The surface covered by this nanobody, on a restriction endonuclease from Cyanophyceae, ran from a helical face rich in charged side chains, across a largely hydrophobic patch formed by loops, to the edge of a strand. All structures and changes in binding described here were computed predictions, and none was checked by experiment.

Target sequence: MSYRHNLTQLLEEINLQKPSIKIPTFVTHDLVDTYQICRLIDDFIFEYFQENRKTDTDIADNRDQKIDDALDEFQSKVVEKILKEKQDFKNISLKKKKGFKNIFEFAQCENLYLSNKYVNLISESLGHTLEEIASISSQVFVPEKILNFKIKGVDLVVFNQGIIKYTQLKTKKDTLTGSQSDRSINELKIHPNSVFAAALDMGNSWTISKTKAKENNIELLAGQAFWSMLDLDYETILNKLKMTVRKIEKKLYQV

Starting nanobody: QLQLVETGGGLVKPGGSLRLSCVVSGFPFLQLALAWVRQAPGKELEWVSSIYGFDGIAYYEDSVKGRFTISTDNAKNTLYLQMSSLKPEDTAVYYCARARGASLRRDFSHWGQGTQVTVSS

In silico complex, binder last:
């Protein structure tokens, strides 16, 4: 049975049945809609994995090429954005006489102005690229790609150990502030099994409380622990990423 | 894979009580929406009650509200139906079932063997 045929029926059932889903007290007001929708799609996601795991296993031989393609796209987009920022700075230097956004722009300090821009551009693009690499796994369901809508607080749904796990993915362990950590717990605790993941085993200790995560059946996974859940090799991804970032740096200094 | 095994049926007098049990194996219990469904002699299947194991939210058919209580023991992977104030019209084979998708009342994908409940003088 094709999941696409079932998707049309599922969307109709969501519209009809959502009001009848009772809300547990631990679901905050802003997550009521998300909870109701997810309880109606739990079985659809599970069945998606039963059908698509068999099919995607036959395609898994191209995983290294798909990782390389994602990293090549990351490199190309970052380099394009960096070159645009250099051109924009030249235009500011030639034209702008007041209304400067910061001291580096006013003082025409190209290296300082651009250094902050470079780090931010790379960091932002890296997050999207790591999600794209994770989605190569046949054990990953991407709500926006499959359902055409986002699930608040959920980047991926992962099939592992015979169950579905609603997953929030960050670049590293200390990405969140304290208040953002509580929001992430509230977003994930509404599901029977959840993961808060750091794609890179880097940074300081987890900002998110290990005690609160355990109490709410939220797994904290970083680096190898996360990628092995997807049957992807963390060290391979990390080494390829290292080479890609080095290539980006070389292109920055060739100009 | 998913297996559902009911026990606890029997003969009881009107006004009496019984507790049905359903032991669940072969699938993560907390991800299941589980139901009790009954079939009286010569009648169609009738949904009785449903519960989601993870959050304990329960739903009841109108004729059993206040008399029946659905519950789970998540540590034992067991679904229960506590029946009280039993009436002759409650006589049926009671099935433990997995509720499917958006319909907690009509679409059941997996079934136990059933257990007979007879309410008679």
């Amino acid at each position: 049975m094709s999941y696409r045929h079932n998707l049309t029926q599922l969307l109709e059932e969501i519209n009809l049945q959502k009001p009848s889903i009772k809300i547990p007290t631990f679901v905050t007001h802003d997550l009521v809609d998300t909870y109701q929708i997810c309880r109606l799609i739990d079985d659809f996601i599970f069945e998606y994995f039963q059908e698509n795991r068999k099919t995607d296993t036959d395609i898994a031989d191209n995983r290294d090429q798909k990782i390389d393609d994602a990293l090549d796209e990351f490199q190309s987009k970052v380099v394009e954005k960096i070159l645009k920022e250099k051109q924009d700075f030249k235009n500011i230097s030639l034209k702008k006489k007041k209304g400067f956004k910061n001291i580096f722009e006013f003082a025409q300090c190209e290296n300082l102005y651009l250094s902050n821009k470079y780090v931010n551009l790379i960091s932002e693009s890296l997050g999207h690229t790591l999600e794209e690499i994770a989605s190569i796994s046949s054990q990953v369901f991407v709500p926006e790609k499959i359902l055409n809508f986002k699930i608040k607080g959920v980047d991926l749904v992962v099939f592992n150990q015979g169950i579905i796990k609603y997953t929030q993915l960050k670049t590293k362990k200390d990405t969140l502030t304290g208040s953002q950590s509580d929001r992430s717990i509230n977003e994930l605790k509404i599901h029977p099994n959840s993961v808060f993941a750091a794609a890179l085993d880097m940074g300081n200790s987890w900002t998110i409380s290990k005690t609160k995560a355990k109490e709410n059946n939220i797994e904290l996974l970083a680096g190898q622990a996360f990628w092995s859940m997807l049957d992807l090799d963390y060290e391979t991804i990390l080494n390829k990423l290292k080479m890609t970032v080095r290539k980006i740096e070389k292109k920055l200094y060739q100009v | 894979q998913l297996q559902l095994v009911e026990t606890g049926g029997g003969l009881v007098k009107p006004g009496g009580s019984l507790r049905l049990s359903c032991v669940v194996s072969g699938f993560p219990f907390l991800q299941l929406a589980l139901a009790w469904v009954r079939q009286a002699p010569g009648k169609e299947l009738e949904w009785v009650s449903s519960i989601y194991g993870f959050d304990g939210i329960a739903y009841y058919e109108d004729s059993v509200k206040g008399r029946f209580t659905i519950s789970t023991d998540n540590a034992k992977n067991t679904l229960y139906l506590q029946m009280s104030s039993l009436k002759p019209e409650d006589t049926a084979v009671y099935y433990c079932a997995r509720a499917r998708g958006a319909s907690l009342r009509r679409d059941f994908s997996h079934w136990g063997q059933g257990t007979q409940v007879t309410v008679s003088s």

Residues are numbered sequentially along each chain, without an antibody numbering scheme. In the binder's CDR1, F27 lay against target F46, while P28 and Q31 met the strand at I163. CDR2 placed F54 among target F26, Y35, R39, I190, H191 and P192, then ran along the target loop bearing K22 and P24. From CDR3, R98 and R100 formed salt bridges with target D43 and E47, respectively. Each mutant was compared with its parent, the best design up to that point.

With D55L and R98N applied together, contact with the target was expected to weaken. Binder D55 had rested on target P24 and F26 and hydrogen-bonded to Y35, while R98 had paired with target D43. The mutant could not be placed reliably. Leucine cannot make that hydrogen bond and asparagine carries no charge, so either replacement could have been responsible.

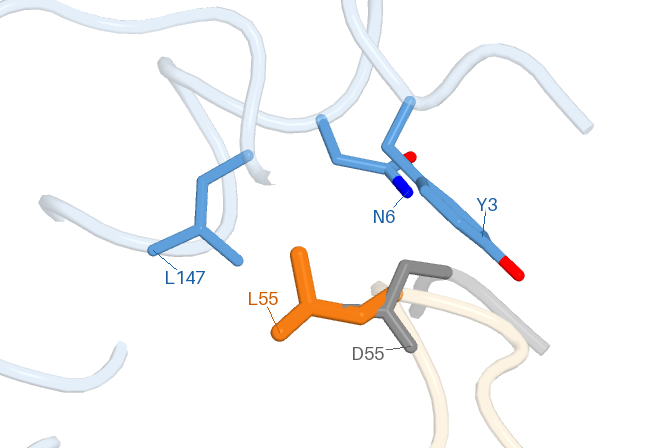
D55L near target Y3, N6 and L147, with the parent overlaid on the new pose, the old side chain in gray, the new one in orange and target residues in blue. Throughout, dashed lines are the polar contacts of just the one model drawn; the description keeps to bonds found in a majority of the models.

Predicted affinity for the mutant carrying F54R and R98Y went down sharply, and no dependable pose emerged. A charged side chain had replaced the ring in the hydrophobic patch, and a neutral one had replaced the partner of target D43. Both looked like poor chemical matches, and the starting design remained the parent.

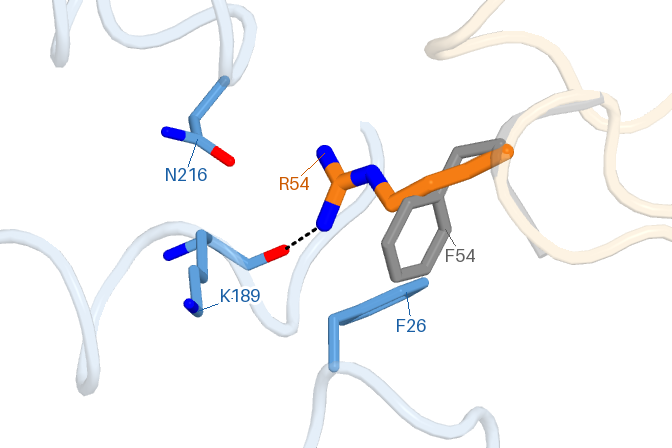
F54R with target F26, K189 and N216, the parent superposed on the new pose.

The computed binding call for L30N was a gain. The leucine had only grazed target P192, and the asparagine brushed both P192 and N193. Elsewhere, binder G101 lost its backbone hydrogen bond to target D43. These contacts did not readily explain the improvement, although a polar side chain may have been more comfortable at the rim of the interface. This mutant became the parent.

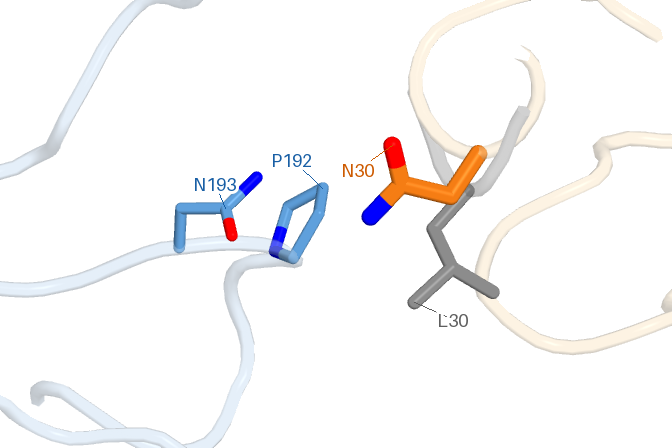
L30N beside target P192 and N193.

P28T with L32Y made predicted binding weaker. T28 gave up the proline's contact with target I163, and Y32 settled on that residue from a position that had made no lasting contact. The binder shifted, bringing A102 against target D42 and letting S103 hydrogen-bond to target D43. In exchange, F27 left target F46, Q31 lost its hydrogen bond to the target I164 backbone, and R98 lost its salt bridge. The new contacts apparently did not make up for the old, and neither replacement was kept.

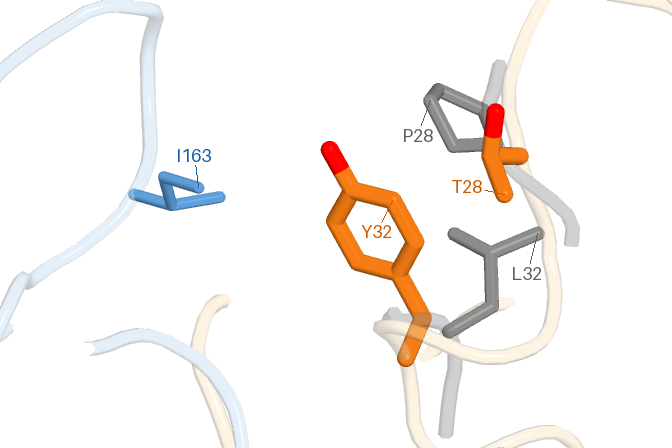
P28T and L32Y with target I163, the parent overlaid on the new pose.

F54Y and R100V were modeled together and appeared to impair binding severely, leaving the pose unresolved. In this parent, F54 nestled against target F26, I190, H191 and P192, whereas R100 only skimmed target D43. An added hydroxyl may have been hard to accommodate in the patch, but removing a positive charge near the target's acidic residues could also have mattered.

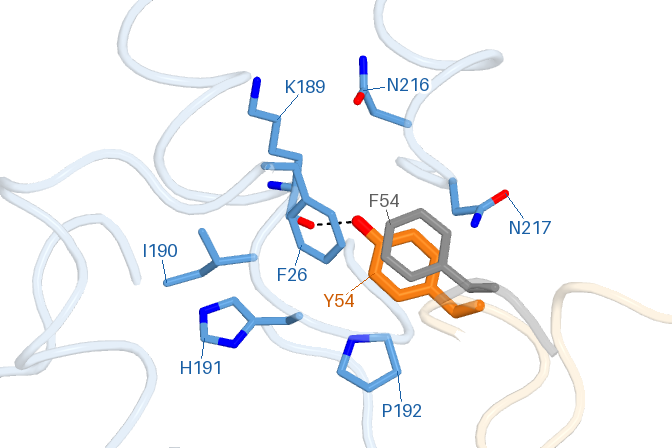
F54Y with target residues including F26, I190, H191 and P192, the parent superposed on the new pose.

The F54W mutant's modeled grip was far looser than the parent's, with no trustworthy placement on the target. Because the replacement came alone, it showed that aromatic character was not enough here. The larger indole probably did not fit the space that phenylalanine filled between target F26 and the loop from I190 to P192.

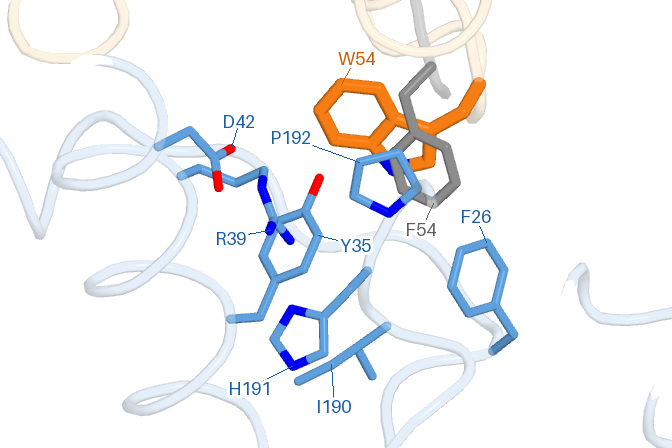
F54W among target F26, Y35, R39, D42, I190, H191 and P192.

When Y59K was applied, binding was predicted to weaken greatly. The tyrosine had both leaned on target K22 and hydrogen-bonded to its backbone. The mutant's own contacts were uncertain, but lysine would have removed the flat packing surface and the hydroxyl while bringing a positive charge toward another lysine.

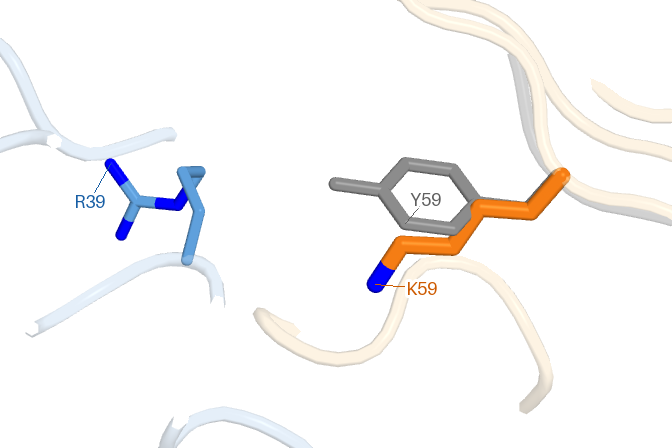
Y59K with target R39, the parent overlaid on the new pose.

Computed affinity for S103R fell steeply. The serine had made only glancing contact with target Q17, S20 and I21, yet with arginine the binder found no convincing position. A light contact need not mean spare room, and a long, charged side chain may have crowded this part of CDR3 against the target.

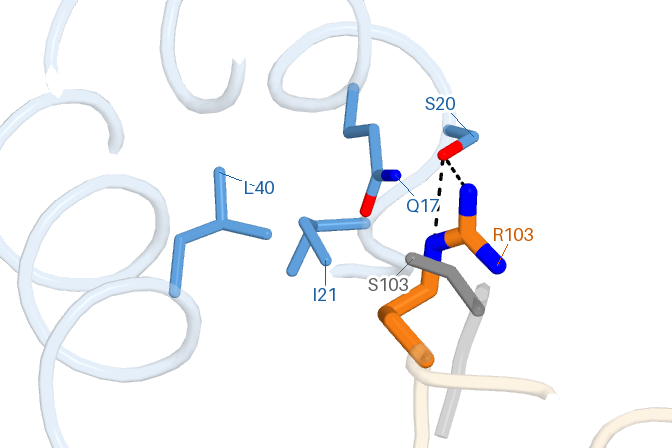
S103R near target Q17, S20, I21 and L40.

For Y52N, the prediction was a heavy loss of binding. In the parent, Y52 lay against target R39 and hydrogen-bonded to target D42. No reliable complex was obtained for the mutant. Asparagine can form hydrogen bonds too, but it probably lacked the reach, and it offered no ring for the arginine to rest on.

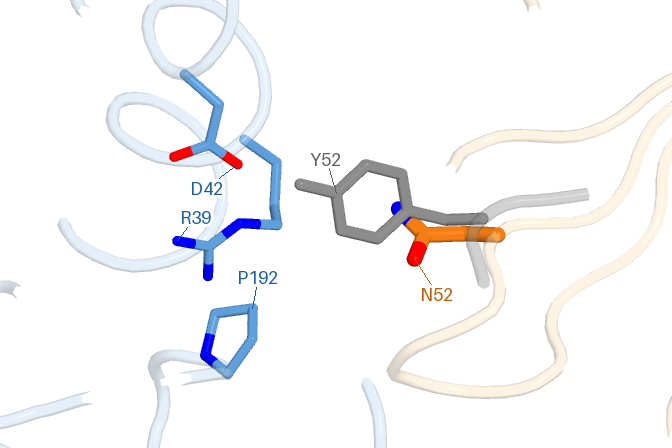
Y52N with target R39, D42 and P192.

Y52D combined with R100K made modeled binding much weaker and left the pose in doubt. Aspartate might have seemed a natural partner for target R39, but it removed the ring and risked repulsion from target D42. Lysine preserved the charge at a position that had only brushed target D43. Given the Y52N result, Y52D was the likelier cause, though it was not tested alone.

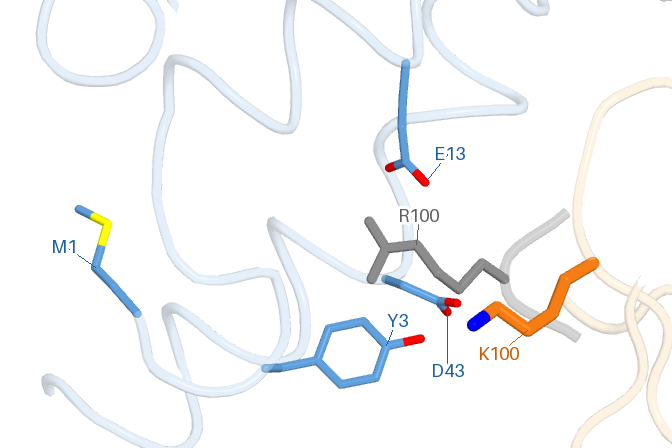
R100K with target M1, Y3, E13 and D43.

Modeling N30S with F54N suggested badly impaired binding, without a settled orientation on the target. Serine kept the rim position near target P192 and N193 polar. Asparagine at 54, however, put a small amide where a phenyl ring had covered the hydrophobic patch, plausibly the more costly of the two changes.

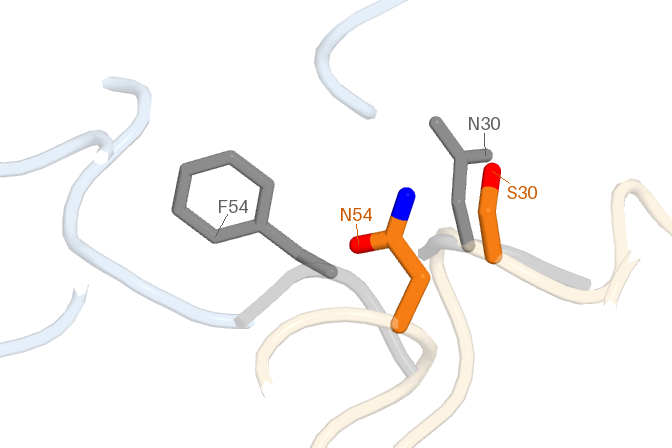
F54N and N30S, with the parent superposed on the new pose and no target residue near enough to draw.

With F27K and F54W, the predicted grip was much looser than the parent's, and the complex was poorly defined. Lysine removed the binder ring that had met target F46. Since F54W had already done comparable damage by itself, this mutant said little about what position 27 could tolerate.

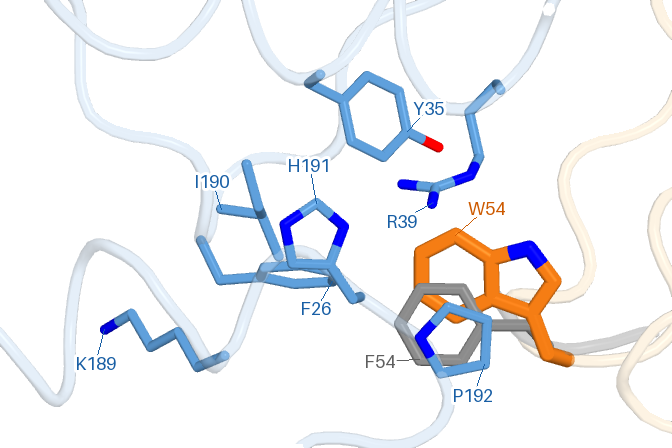
F54W with target F26, Y35, R39 and K189 through P192.

Once F54I and R100Y were introduced, the hold on the target was expected to weaken drastically. No credible pose was available to inspect. Isoleucine kept position 54 hydrophobic, but its branched shape may have been a poor substitute for a flat ring against target F26 and P192. The loss of the arginine near target D43 could not be separated from that effect.

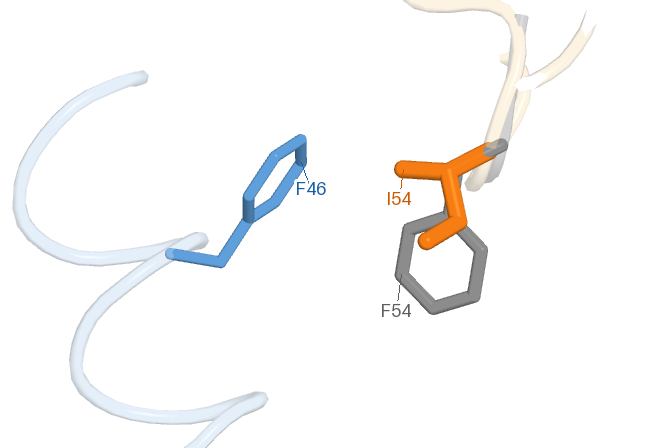
F54I with target F46, the parent overlaid on the new pose.

Predicted affinity for Q31V dropped a long way, and the binder's position became uncertain. The glutamine had lain across target I163 and hydrogen-bonded to the backbone of I164. Valine could in principle pack against isoleucine, but it is shorter and has no amide, suggesting that reach and the polar link to the strand mattered more than added hydrophobicity.

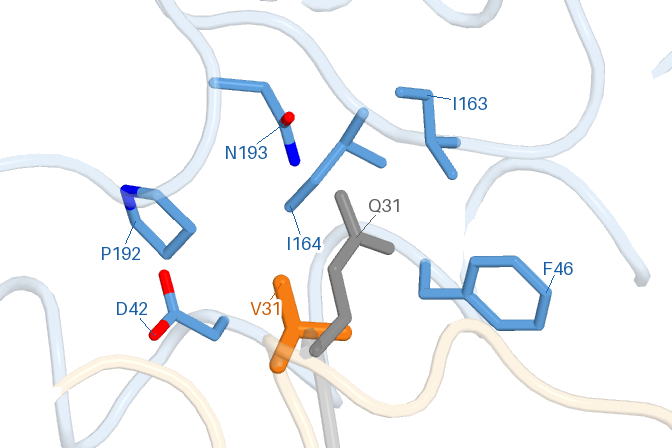
Q31V with target residues including I163, I164, P192 and N193.

The computed call for F54T with S103T was a large loss, again without an interpretable pose. Threonine at 54 was probably too small to span target F26 and the loop around H191. At 103 it added a methyl group where serine had skimmed target Q17, S20 and I21, at an unknown cost. The parent still carried only L30N.

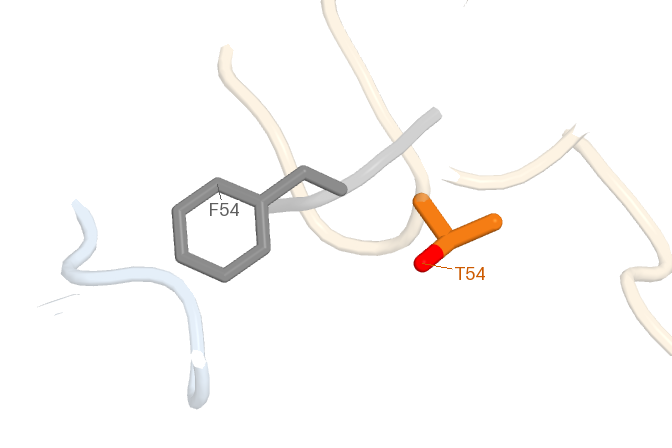
F54T, with the parent superposed on the new pose and no target residue within drawing distance.

A102G together with S103A made predicted binding far stronger. Neither residue did much directly: position 102 went from no persistent contact to a light touch on target D43, and position 103 gave up its faint contacts with target Q17, S20 and I21. The gains came on either side, where binder G101 recovered its backbone hydrogen bond to target D43 and binder L104 came to rest on target S20 and I21. Smaller side chains and the flexibility of glycine may have let CDR3 seat more closely, though neither replacement could be credited alone. Both joined L30N in the new parent.

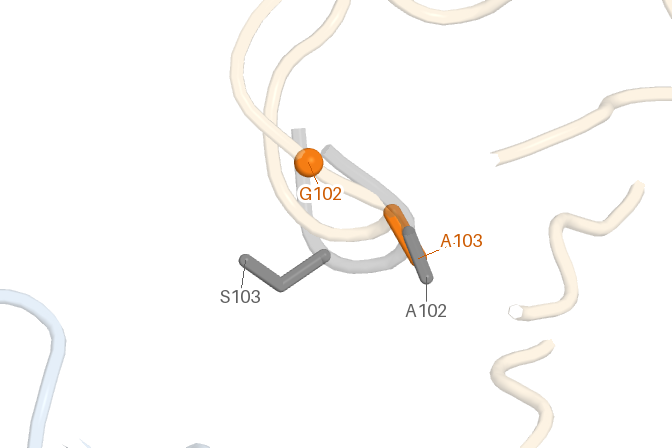
A102G and S103A, with the parent overlaid on the new pose and no target residue close enough to show.

G53V and G101R, modeled as a pair, appeared to impair binding greatly. Position 53 made no consistent contact before or after. R101 kept the backbone hydrogen bond to target D43, lay against target R39 and D42, and formed a salt bridge with D42. It also brought its positive charge close to that of R39, while binder Y52 lost its packing on R39 and binder L104 left target S20 and I21. Repulsion and lost packing probably outweighed the new salt bridge, and the valine may also have distorted CDR2. The parent was retained.

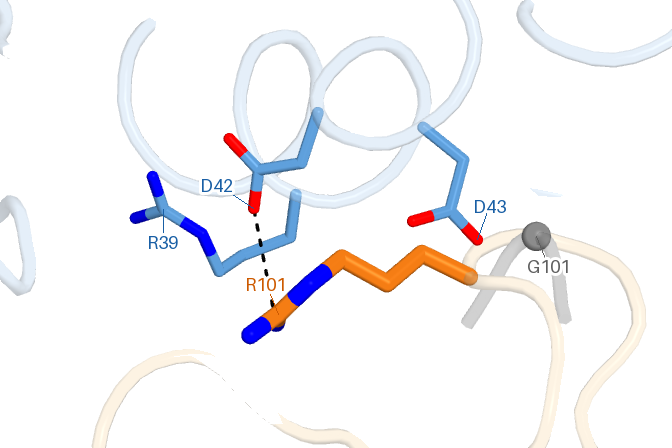
G101R with target R39, D42 and D43.

The best design in the series therefore carried L30N, A102G and S103A. It ranked far above the start in predicted binding, and its interface was modeled with moderate confidence.

Final nanobody: QLQLVETGGGLVKPGGSLRLSCVVSGFPFNQLALAWVRQAPGKELEWVSSIYGFDGIAYYEDSVKGRFTISTDNAKNTLYLQMSSLKPEDTAVYYCARARGGALRRDFSHWGQGTQVTVSS

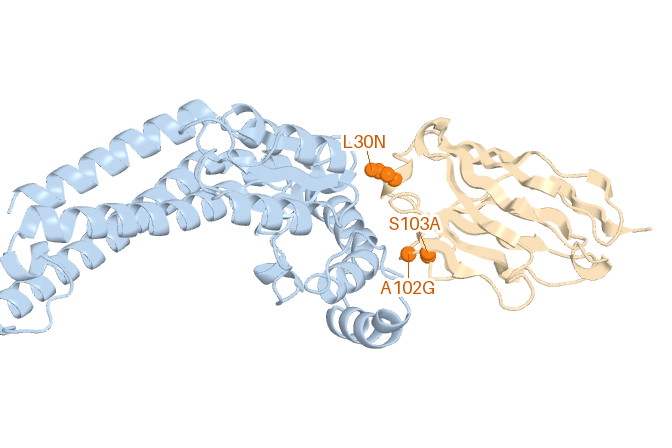
The whole final complex, with the target in pale blue, the binder in pale orange and the side chains that differ from the start as orange spheres.

On this target, the predictions favored a binder anchored by aromatic residues in CDR2: phenylalanine at 54 against target F26 and I190 to P192, tyrosine at 52 on target R39, and tyrosine at 59 along target K22. In CDR1 they favored glutamine at 31, reaching the target I164 backbone, and asparagine over leucine at the rim position 30. The best design also kept binder F27 on target F46, P28 on target I163 and D55 bonded to target Y35, while its arginines at 98, 100 and 105 paired with target D43, E47 and E13. Support for those residues was less direct, since none was replaced alone.

In CDR3, the predictions favored very small residues from 101 to 103, with the backbone meeting target D43 and the hydrophobic L104 lying on target S20 and I21. They disfavored tryptophan at 54, asparagine at 52, valine at 31, and a long, positively charged side chain at 59 or 103. Every mutant that gave up F54 ranked far lower, and those that gained new contacts at the expense of established packing also fell below their parents.